Binder variants against a putative cysteine synthase

The target is a putative cysteine synthase from Sinorhizobium fredii.

Target sequence: MLHTTVTQLIGQTPVMSIDVPGRNATLVLKIEKNNPGGSMKDRMARSMVIAALQDGRLPPGGTIVESSSGNTGTGLALAALEFGLRFIAVVDHHAAPDKIRMMRALGAEIRYVEGDFREDEVAVVERQRLAAQLGAQLPGALFMNQSDNPANPEGYTGLVDELVAQLPDGIDAFVGCVGTGGSMTGISQRLKRNNPAVRTIAVEPAGSIVFGKPGHPYYQSGTGTPAGDEVGKVLDYGCIDEGVQVTDTQAFETARYIARRKGLLVGGSTGGAIYKALEFIGAGKLTGTVVTTVADGGEKYLGTIFDEEWMAKRRLLDPAIAAQLDGWLFGKARAA

Starting minibinder sequence: SPEELFRQAYKYLLMGRFEEALKRLEEVVKENPDHPRALYNIALVHFWQGNTEKSIETFERAIEVDPSNVLYWAWLAFLLWRTGRPEEARKVLEEGLQRFPESERLKELLERLKKE

Predicted starting complex, target first:
């Protein structure tokens, strides 16, 4: 298909399988890092903007506002450029400079929250408060409000339709990361509508509060709900069969393992989802076709997850994880 | 049914499947040529596909069918301005403001056009 706009390149992402011999299972990776903004968030960003333009909440030439310096911000910057809108990204001084530069390259206007904030206490709340204020006060502006916007989960229904077409023999389970809850909700609801027996497993970082566990700091980005923040209102717990936690070490060592064994650079949250999917397969809890998403690429984490010194300084290295993964995939420990 | 087609079109819009959405919207207009919501969405889809002149023509038709919706006037003026036709955009905004004298949306567009 010859496309004429960048937003037409969103979706229609490939799938890749990882065989699990002897476990009666296949792990299927939906390669969402192939979206033009580099992540699955491109889908929800387009959906939120289209919904707001279609129903008149957002005027022609208007301004979208959101609290994000990550994948959502990149997706919204892309959508704003394509649909003739301004985008104001509300960030704090903890935002990575390269992520800010990326949004600026796509035409975003950057607005910093003022003040000294502890990351886990005030900055998230203040970013969201400023974004809401700008959306309400600036003429022709709208706060997208991804955590409470029904067009967020709705943006992922196309992902499921693609999966169904790509996997005609069916899908037995979905293992997905949960951040705002948009993708987990949108994918799980649509899958269960097609097949109520499908197993849906939500993966959060250890230290995330989505499933009621005590909060503590974690290094996984783009996933979970940290202490001091609210769980996204778009999350539908009713479509999730099980919520589980994954440690930073488990997630990051798995991302490193997949890079070395499969040549696929995945992000940290993807490493976490793969780890839990293989753990469930290895324990015999999941069989058949087990799907997860490669939400973003490992290229964004070359200075962190894929930097031995960065990992070592944070005590995140554990060579036993690779042996564990070998055991689940092949039924034996990998020789050192 | 026209309501089913419109609902299908909306789902396709949110997925970014503009050709499929357009086919459904065009079926609605075939059965009811004066359906203002279908014309509005057809015009938007043309804009989103880069077919700006077709979008302008369709917004002109939407205004002809239902001149009471300020959004049609705002979109038409915006697209005319964006394609280098600012005098036509100004005339649309001035005519729209005669109908909607309290519209902040049209006033804001007129102010932006005057500055540029």
């Amino acid at each position: 298909m010859l496309h004429t706009t960048v937003t037409q390149l969103i979706g229609q992402t490939p799938v890749m399988s990882i065989d699990v011999p002897g476990r009666n299972a296949t792990l299927v990776l939906k390669i969402e890092k192939n979206n033009p903004g580099g992540s699955m968030k491109d889908r929800m960003a387009r959906s939120m903007v289209i919904a707001a333009l279609q129903d008149g909440r957002l005027p022609p030439g208007g301004t979208i506002v959101e609290s994000s310096s990550g994948n959502t911000g990149t997706g919204l910057a892309l959508a704003a450029l394509e649909f003739g809108l301004r985008f104001i990204a509300v960030v704090d001084h903890h935002a990575a400079p390269d992520k800010i530069r990326m949004m600026r390259a796509l035409g975003a206007e950057i607005r910093y929250v003022e003040g000294d904030f502890r990351e886990d206490e005030v900055a998230v709340v203040e970013r969201q408060r400023l974004a809401a204020q700008l959306g309400a006060q600036l003429p022709g502006a709208l706060f997208m409000n991804q955590s409470d916007n029904p067009a967020n989960p709705e943006g992922y229904t196309g992902l499921v339709d693609e999966l169904v077409a790509q996997l005609p023999d069916g899908i037995d389970a979905f293992v997905g990361c949960v951040g705002t809850g948009g993708s987990m909700t949108g994918i799980s609801q649509r899958l269960k509508r097609n097949n109520p027996a499908v197993r849906t497993i939500a993966v959060e970082p250890a230290g995330s509060i989505v499933f009621g566990k005590p909060g503590h700091p974690y290094y996984q980005s783009g996933t979970g709900t940290p202490a001091g923040d609210e769980v996204g209102k778009v999350l539908d717990y009713g479509c999730i069969d099980e919520g589980v936690q994954v440690t930073d070490t488990q997630a990051f060592e798995t991302a490193r393992y997949i890079a070395r064994r499969k040549g696929l650079l995945v992000g940290g949250s993807t490493g976490g989802a793969i780890y839990k999917a293989l753990e469930f397969i290895g324990a015999g809890k999941l069989t058949g076709t087990v799907v997860t998403t490669v939400a973003d690429g490992g290229e964004k984490y070359l200075g962190t997850i894929f930097d031995e010194e960065w990992m070592a300084k944070r005590r995140l290295l554990d060579p036993a994880i690779a042996a564990q993964l070998d055991g689940w995939l092949f039924g034996k420990a990998r020789a050192a | 049914s026209p309501e089913e087609l419109f609902r299908q079109a909306y789902k396709y819009l949110l997925m970014g499947r503009f050709e499929e959405a357009l086919k459904r919207l065009e079926e609605v207009v075939k059965e009811n040529p004066d359906h203002p919501r279908a014309l509005y969405n057809i015009a938007l889809v043309h804009f989103w596909q880069g077919n700006t002149e077709k979008s302008i023509e369709t917004f002109e038709r939407a205004i002809e069918v239902d001149p009471s919706n300020v959004l049609y006037w705002a979109w038409l003026a915006f697209l005319l301005w964006r394609t280098g036709r600012p005098e036509e955009a100004r005339k649309v905004l001035e005519e729209g403001l005669q109908r909607f004298p309290e519209s902040e949306r049209l006033k804001e567009l007129l102010e932006r056009l005057k500055k540029e």

All structures and binding changes are computed rather than measured, and reflect how a prediction model rates each variant's interface.

1. The binder takes tyrosine in place of both Arg37 and Trp81, and the pair is predicted to be tolerated. Arg37 has no stable contact, whereas Tyr37 hydrogen-bonds to target Gln54. Neither side chain at position 81 engages the target, and binder Glu108 slips off target Pro139. The added hydrogen bond brings no net gain, so the starting design stays.

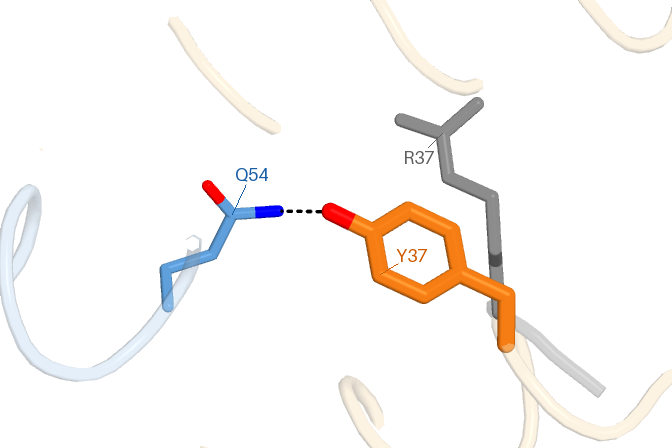
Tyrosine (orange) in place of binder Arg37 (gray), with target Gln54 (blue). Each close-up shows one of several predicted models, with close polar atoms joined by dashes; the discussion ignores those that don't recur across predictions.

2. With lysine in place of Arg17 and tyrosine in place of Trp81, the variant scores slightly above the starting design. In a binder loop, Arg17 only grazes target Asp161, while Lys17 forms a salt bridge with it. Position 81 still has no lasting contact. The charge pairing may explain the gain, though the edits are not separated. Both are carried forward.

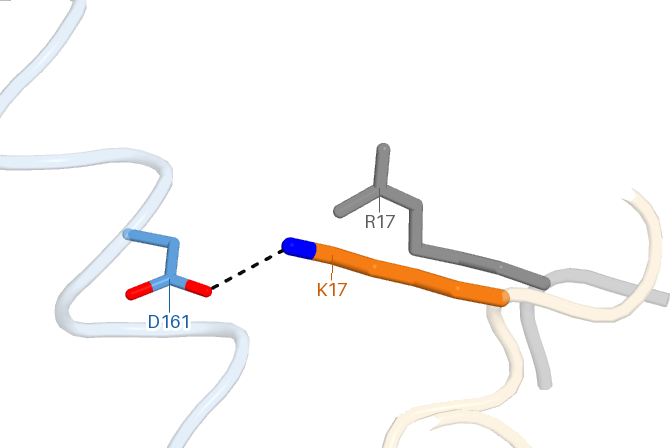
Lysine in place of binder Arg17, with target Asp161.

3. Tryptophan goes in place of Phe6 and arginine in place of Lys17. Predicted affinity is lower than for the best design so far. Trp6 brushes target Gln54, where Phe6 has no regular partner, and the salt bridge to target Asp161 fades to a glancing contact. Binder Asn41, Arg82 and Arg105 also lose hydrogen bonds, which may outweigh some new packing elsewhere. Neither edit is kept.

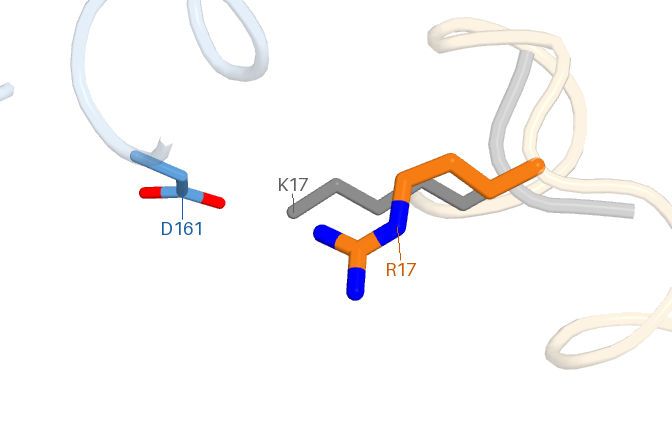
Arginine in place of binder Lys17, with target Asp161.

4. Glutamine in place of Lys11, together with arginine in place of Lys17, scores level with the best design so far. Gln11 gives up a faint contact with target Glu154, and this time Arg17 keeps the bridge to target Asp161. Binder Tyr40 and Asn41 gain packing against target Gln54, perhaps offsetting lost hydrogen bonds to the target backbone. Both lysines stay.

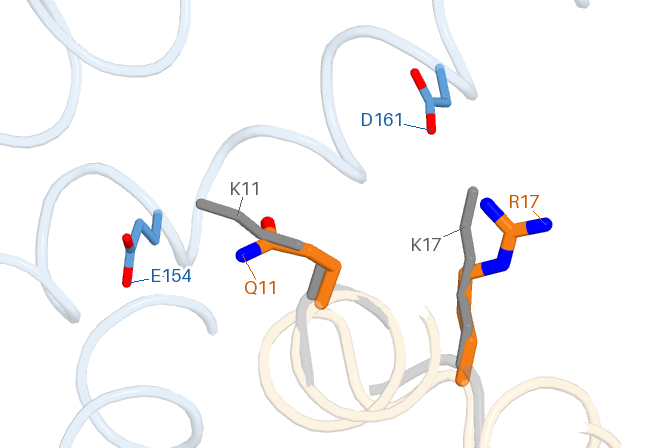
Glutamine in place of binder Lys11 and arginine in place of Lys17, with target Glu154 and Asp161.

5. Arginine in place of Lys17 and tyrosine in place of Arg112 are together predicted to be damaging. The bridge to target Asp161 survives, but Tyr112 does not reproduce the hydrogen bond from Arg112 to the backbone of target Gly61. Binder Arg82 also releases the backbone of target Glu82. A long, flexible donor may reach the Gly61 loop more easily than a rigid ring does. The edits are dropped.

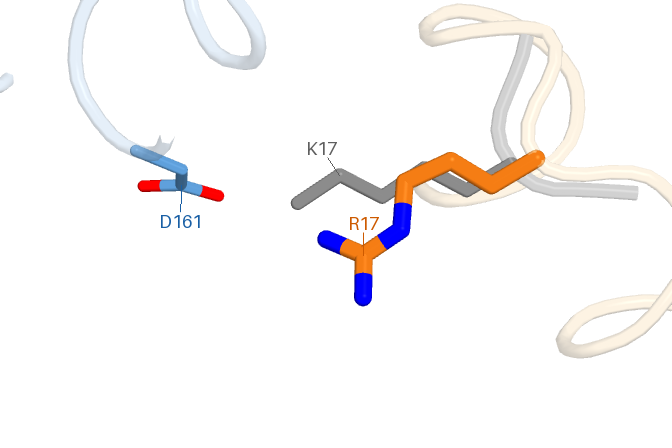
Arginine in place of binder Lys17, shown with target Asp161.

6. This variant has isoleucine in place of Leu14 and arginine in place of Lys17, and predicted affinity is about unchanged. Ile14 retains leucine's packing against target Ser47 and Glu154, though not Ala51. Arg17 makes no persistent contact, which suggests that the salt bridge from this position is dispensable. The best design so far stands.

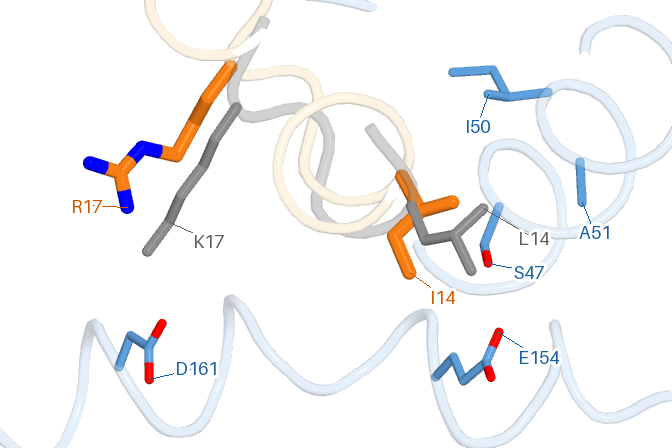
Isoleucine in place of binder Leu14 and arginine in place of Lys17, with target Ser47, Ile50, Ala51, Glu154 and Asp161.

7. Given arginine in place of Lys17 and tyrosine in place of Phe47, the binder scores slightly below the best design so far. The bridge to target Asp161 holds, but Tyr47 loses the packing that Phe47 has against target Phe83. A hydroxyl may sit poorly in this nonpolar contact, although hydrogen bonds to target Thr4 and Gly56 disappear too. Neither edit is retained.

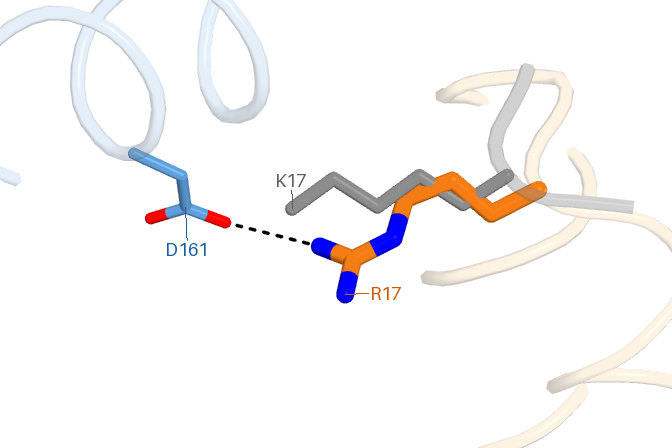
Target Asp161 and arginine in place of binder Lys17.

8. The edits are methionine in place of Leu13, arginine in place of Met15 and tryptophan in place of Phe78. Predicted affinity is higher. Met13, like leucine, only skims target Ile50 and Gln54, and Trp78 covers target Pro60, Gly61 and Gly84 as phenylalanine does. Arg15 preserves a backbone hydrogen bond to target Arg46 and packing against Gly158, but leaves Thr157. It also takes over the bridge to target Asp161 from binder Lys17, while lying near the like charge of target Arg190. This variant alone cannot assign credit, and all three edits are carried forward.

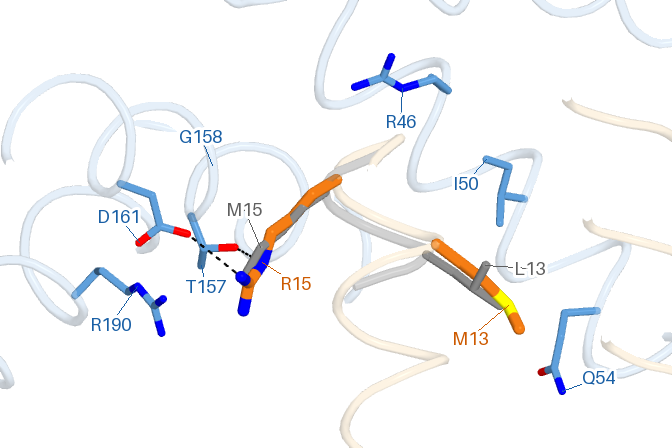
Arginine in place of binder Met15 and methionine in place of Leu13, with target Arg46, Ile50, Gln54, Thr157, Gly158, Asp161 and Arg190.

9. Histidine in place of Tyr81 is predicted to be tolerated. Neither ring settles against the target, consistent with a position outside the interface. Elsewhere, binder Arg15 and Lys17 gain bridges to target Glu154 and Asp161 respectively, and a hydrogen bond to target Thr4 is lost, with no net effect. Tyr81 stays.

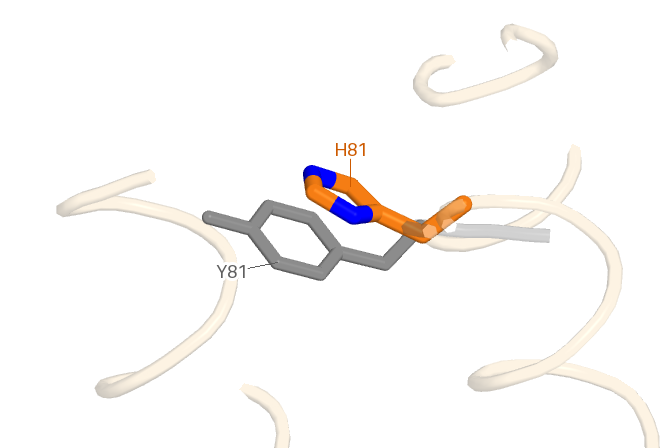
Histidine in place of binder Tyr81, with no target residue near enough to draw.

10. Serine in place of Leu44, phenylalanine in place of Trp75 and lysine in place of Glu108 together score far below the best design so far. Beforehand, Leu44 rests against target Gln54, Trp75 against target Leu53 and Pro60, and Glu108 against target Pro139. The model cannot place the edited binder reliably, so its contacts are unknown. Shrinking two nonpolar side chains while reversing a charge may remove too much support, but no single edit can be blamed. All are discarded.

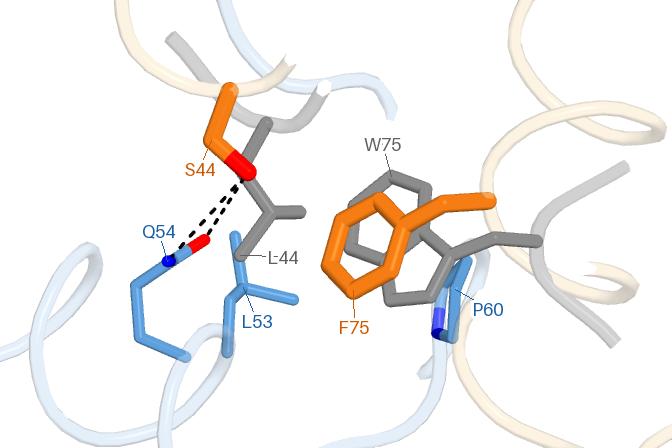
Phenylalanine in place of binder Trp75 and serine in place of Leu44, with target Leu53, Gln54 and Pro60.

11. Phenylalanine returns in place of Trp78, leaving predicted affinity much the same. Either ring lies against target Pro60, Gly61 and Gly84, so the smaller one appears sufficient, and tryptophan probably contributes little to the gain in variant 8. The design keeps Trp78.

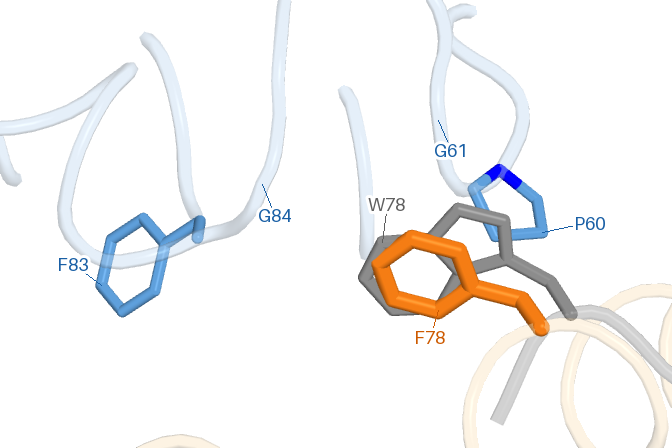
Phenylalanine in place of binder Trp78, with target Pro60, Gly61, Phe83 and Gly84.

12. Leucine returns in place of Met13, an edit predicted to be damaging. Both side chains make only marginal contact with target Ile50 and Gln54, so the direct contacts do not explain the result. Among nearby shifts, binder Arg15 leaves target Gly158 and gains a bridge to Glu154. Unbranched methionine may let this helix seat more comfortably. The isolated edit supports a role for Met13, which stays.

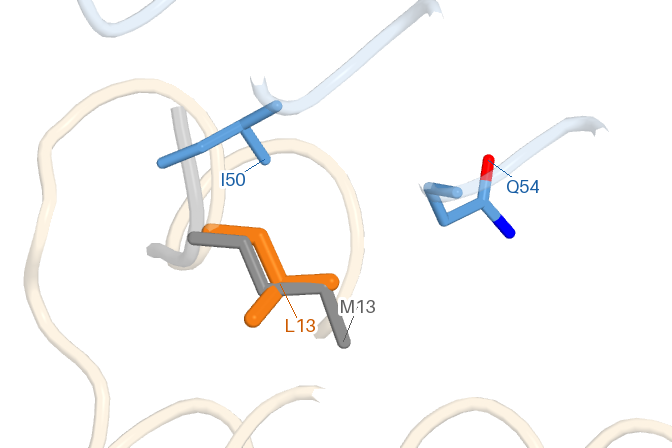
Leucine in place of binder Met13, with target Ile50 and Gln54.

13. With phenylalanine in place of Trp48, the variant scores above the best design so far. Both rings meet target Ile50 and Phe83, but Phe48 trades contact with the target's polar Gln54 for its nonpolar Leu53. The smaller, purely hydrocarbon ring probably fits this hydrophobic patch better. The edit is carried forward.

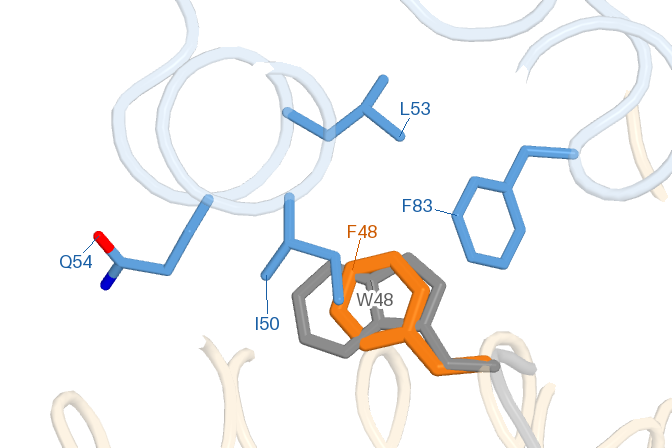
Phenylalanine in place of binder Trp48, with target Ile50, Leu53, Gln54 and Phe83.

14. Phenylalanine goes in place of Trp75 and histidine in place of Arg112, and predicted affinity is slightly lower. Phe75 maintains the packing against target Leu53 and Pro60, whereas the shorter His112 loses the hydrogen bond to the backbone of target Gly61. That loss echoes variant 5 and is a plausible cause, though neither variant isolates it. The edits are dropped.

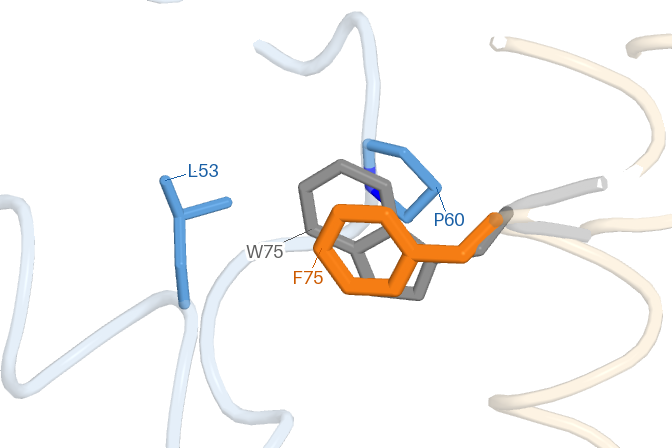
Phenylalanine in place of binder Trp75, with target Leu53 and Pro60.

The best design overall is variant 13, which carries Met13, Arg15, Lys17, Phe48, Trp78 and Tyr81. It scores far above the starting design, and its interface is modelled with confidence.

Final sequence: SPEELFRQAYKYMLRGKFEEALKRLEEVVKENPDHPRALYNIALVHFFQGNTEKSIETFERAIEVDPSNVLYWAWLAWLLYRTGRPEEARKVLEEGLQRFPESERLKELLERLKKE

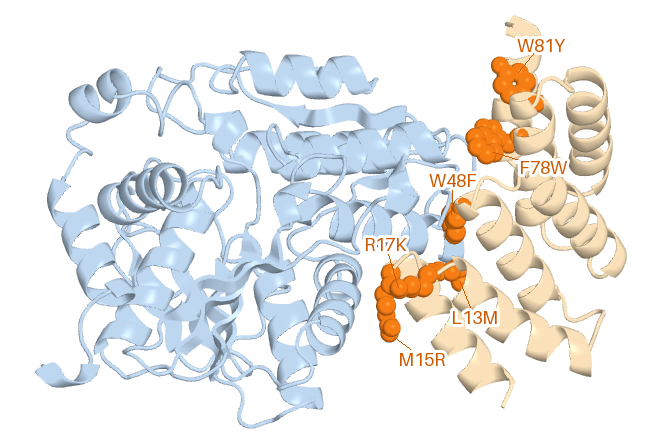
The final complex, with the target pale blue, the binder pale orange and the side chains that differ from the start as orange spheres.

The predictions favor nonpolar cover for target Ile50, Leu53 and Phe83, supplied by binder Leu14, Phe18, Phe47 and Phe48. The clearest preferences, each isolated by a single edit, are phenylalanine over tryptophan at binder position 48 and methionine over leucine at 13. Target Gln54 is surrounded by binder Tyr10, Met13, Tyr40 and Leu44 and hydrogen-bonded by Asn41, and a further bond from Tyr37 shows no benefit.

At the target's Pro60 and Gly61 loop, the favored designs have aromatic rings at binder positions 75 and 78, the latter either phenylalanine or tryptophan, with Arg105 and Arg112 donating hydrogen bonds to the target backbone. They also meet the target's acidic Glu154 and Asp161 with positive side chains, finally Lys11 and Arg15, although extra salt bridges there do not reliably raise predicted affinity.

On the weaker evidence of combined edits, the predictions argue against tyrosine at binder position 47, tyrosine or histidine at 112, and shrinking Leu44 and Trp75 while reversing the charge of Glu108.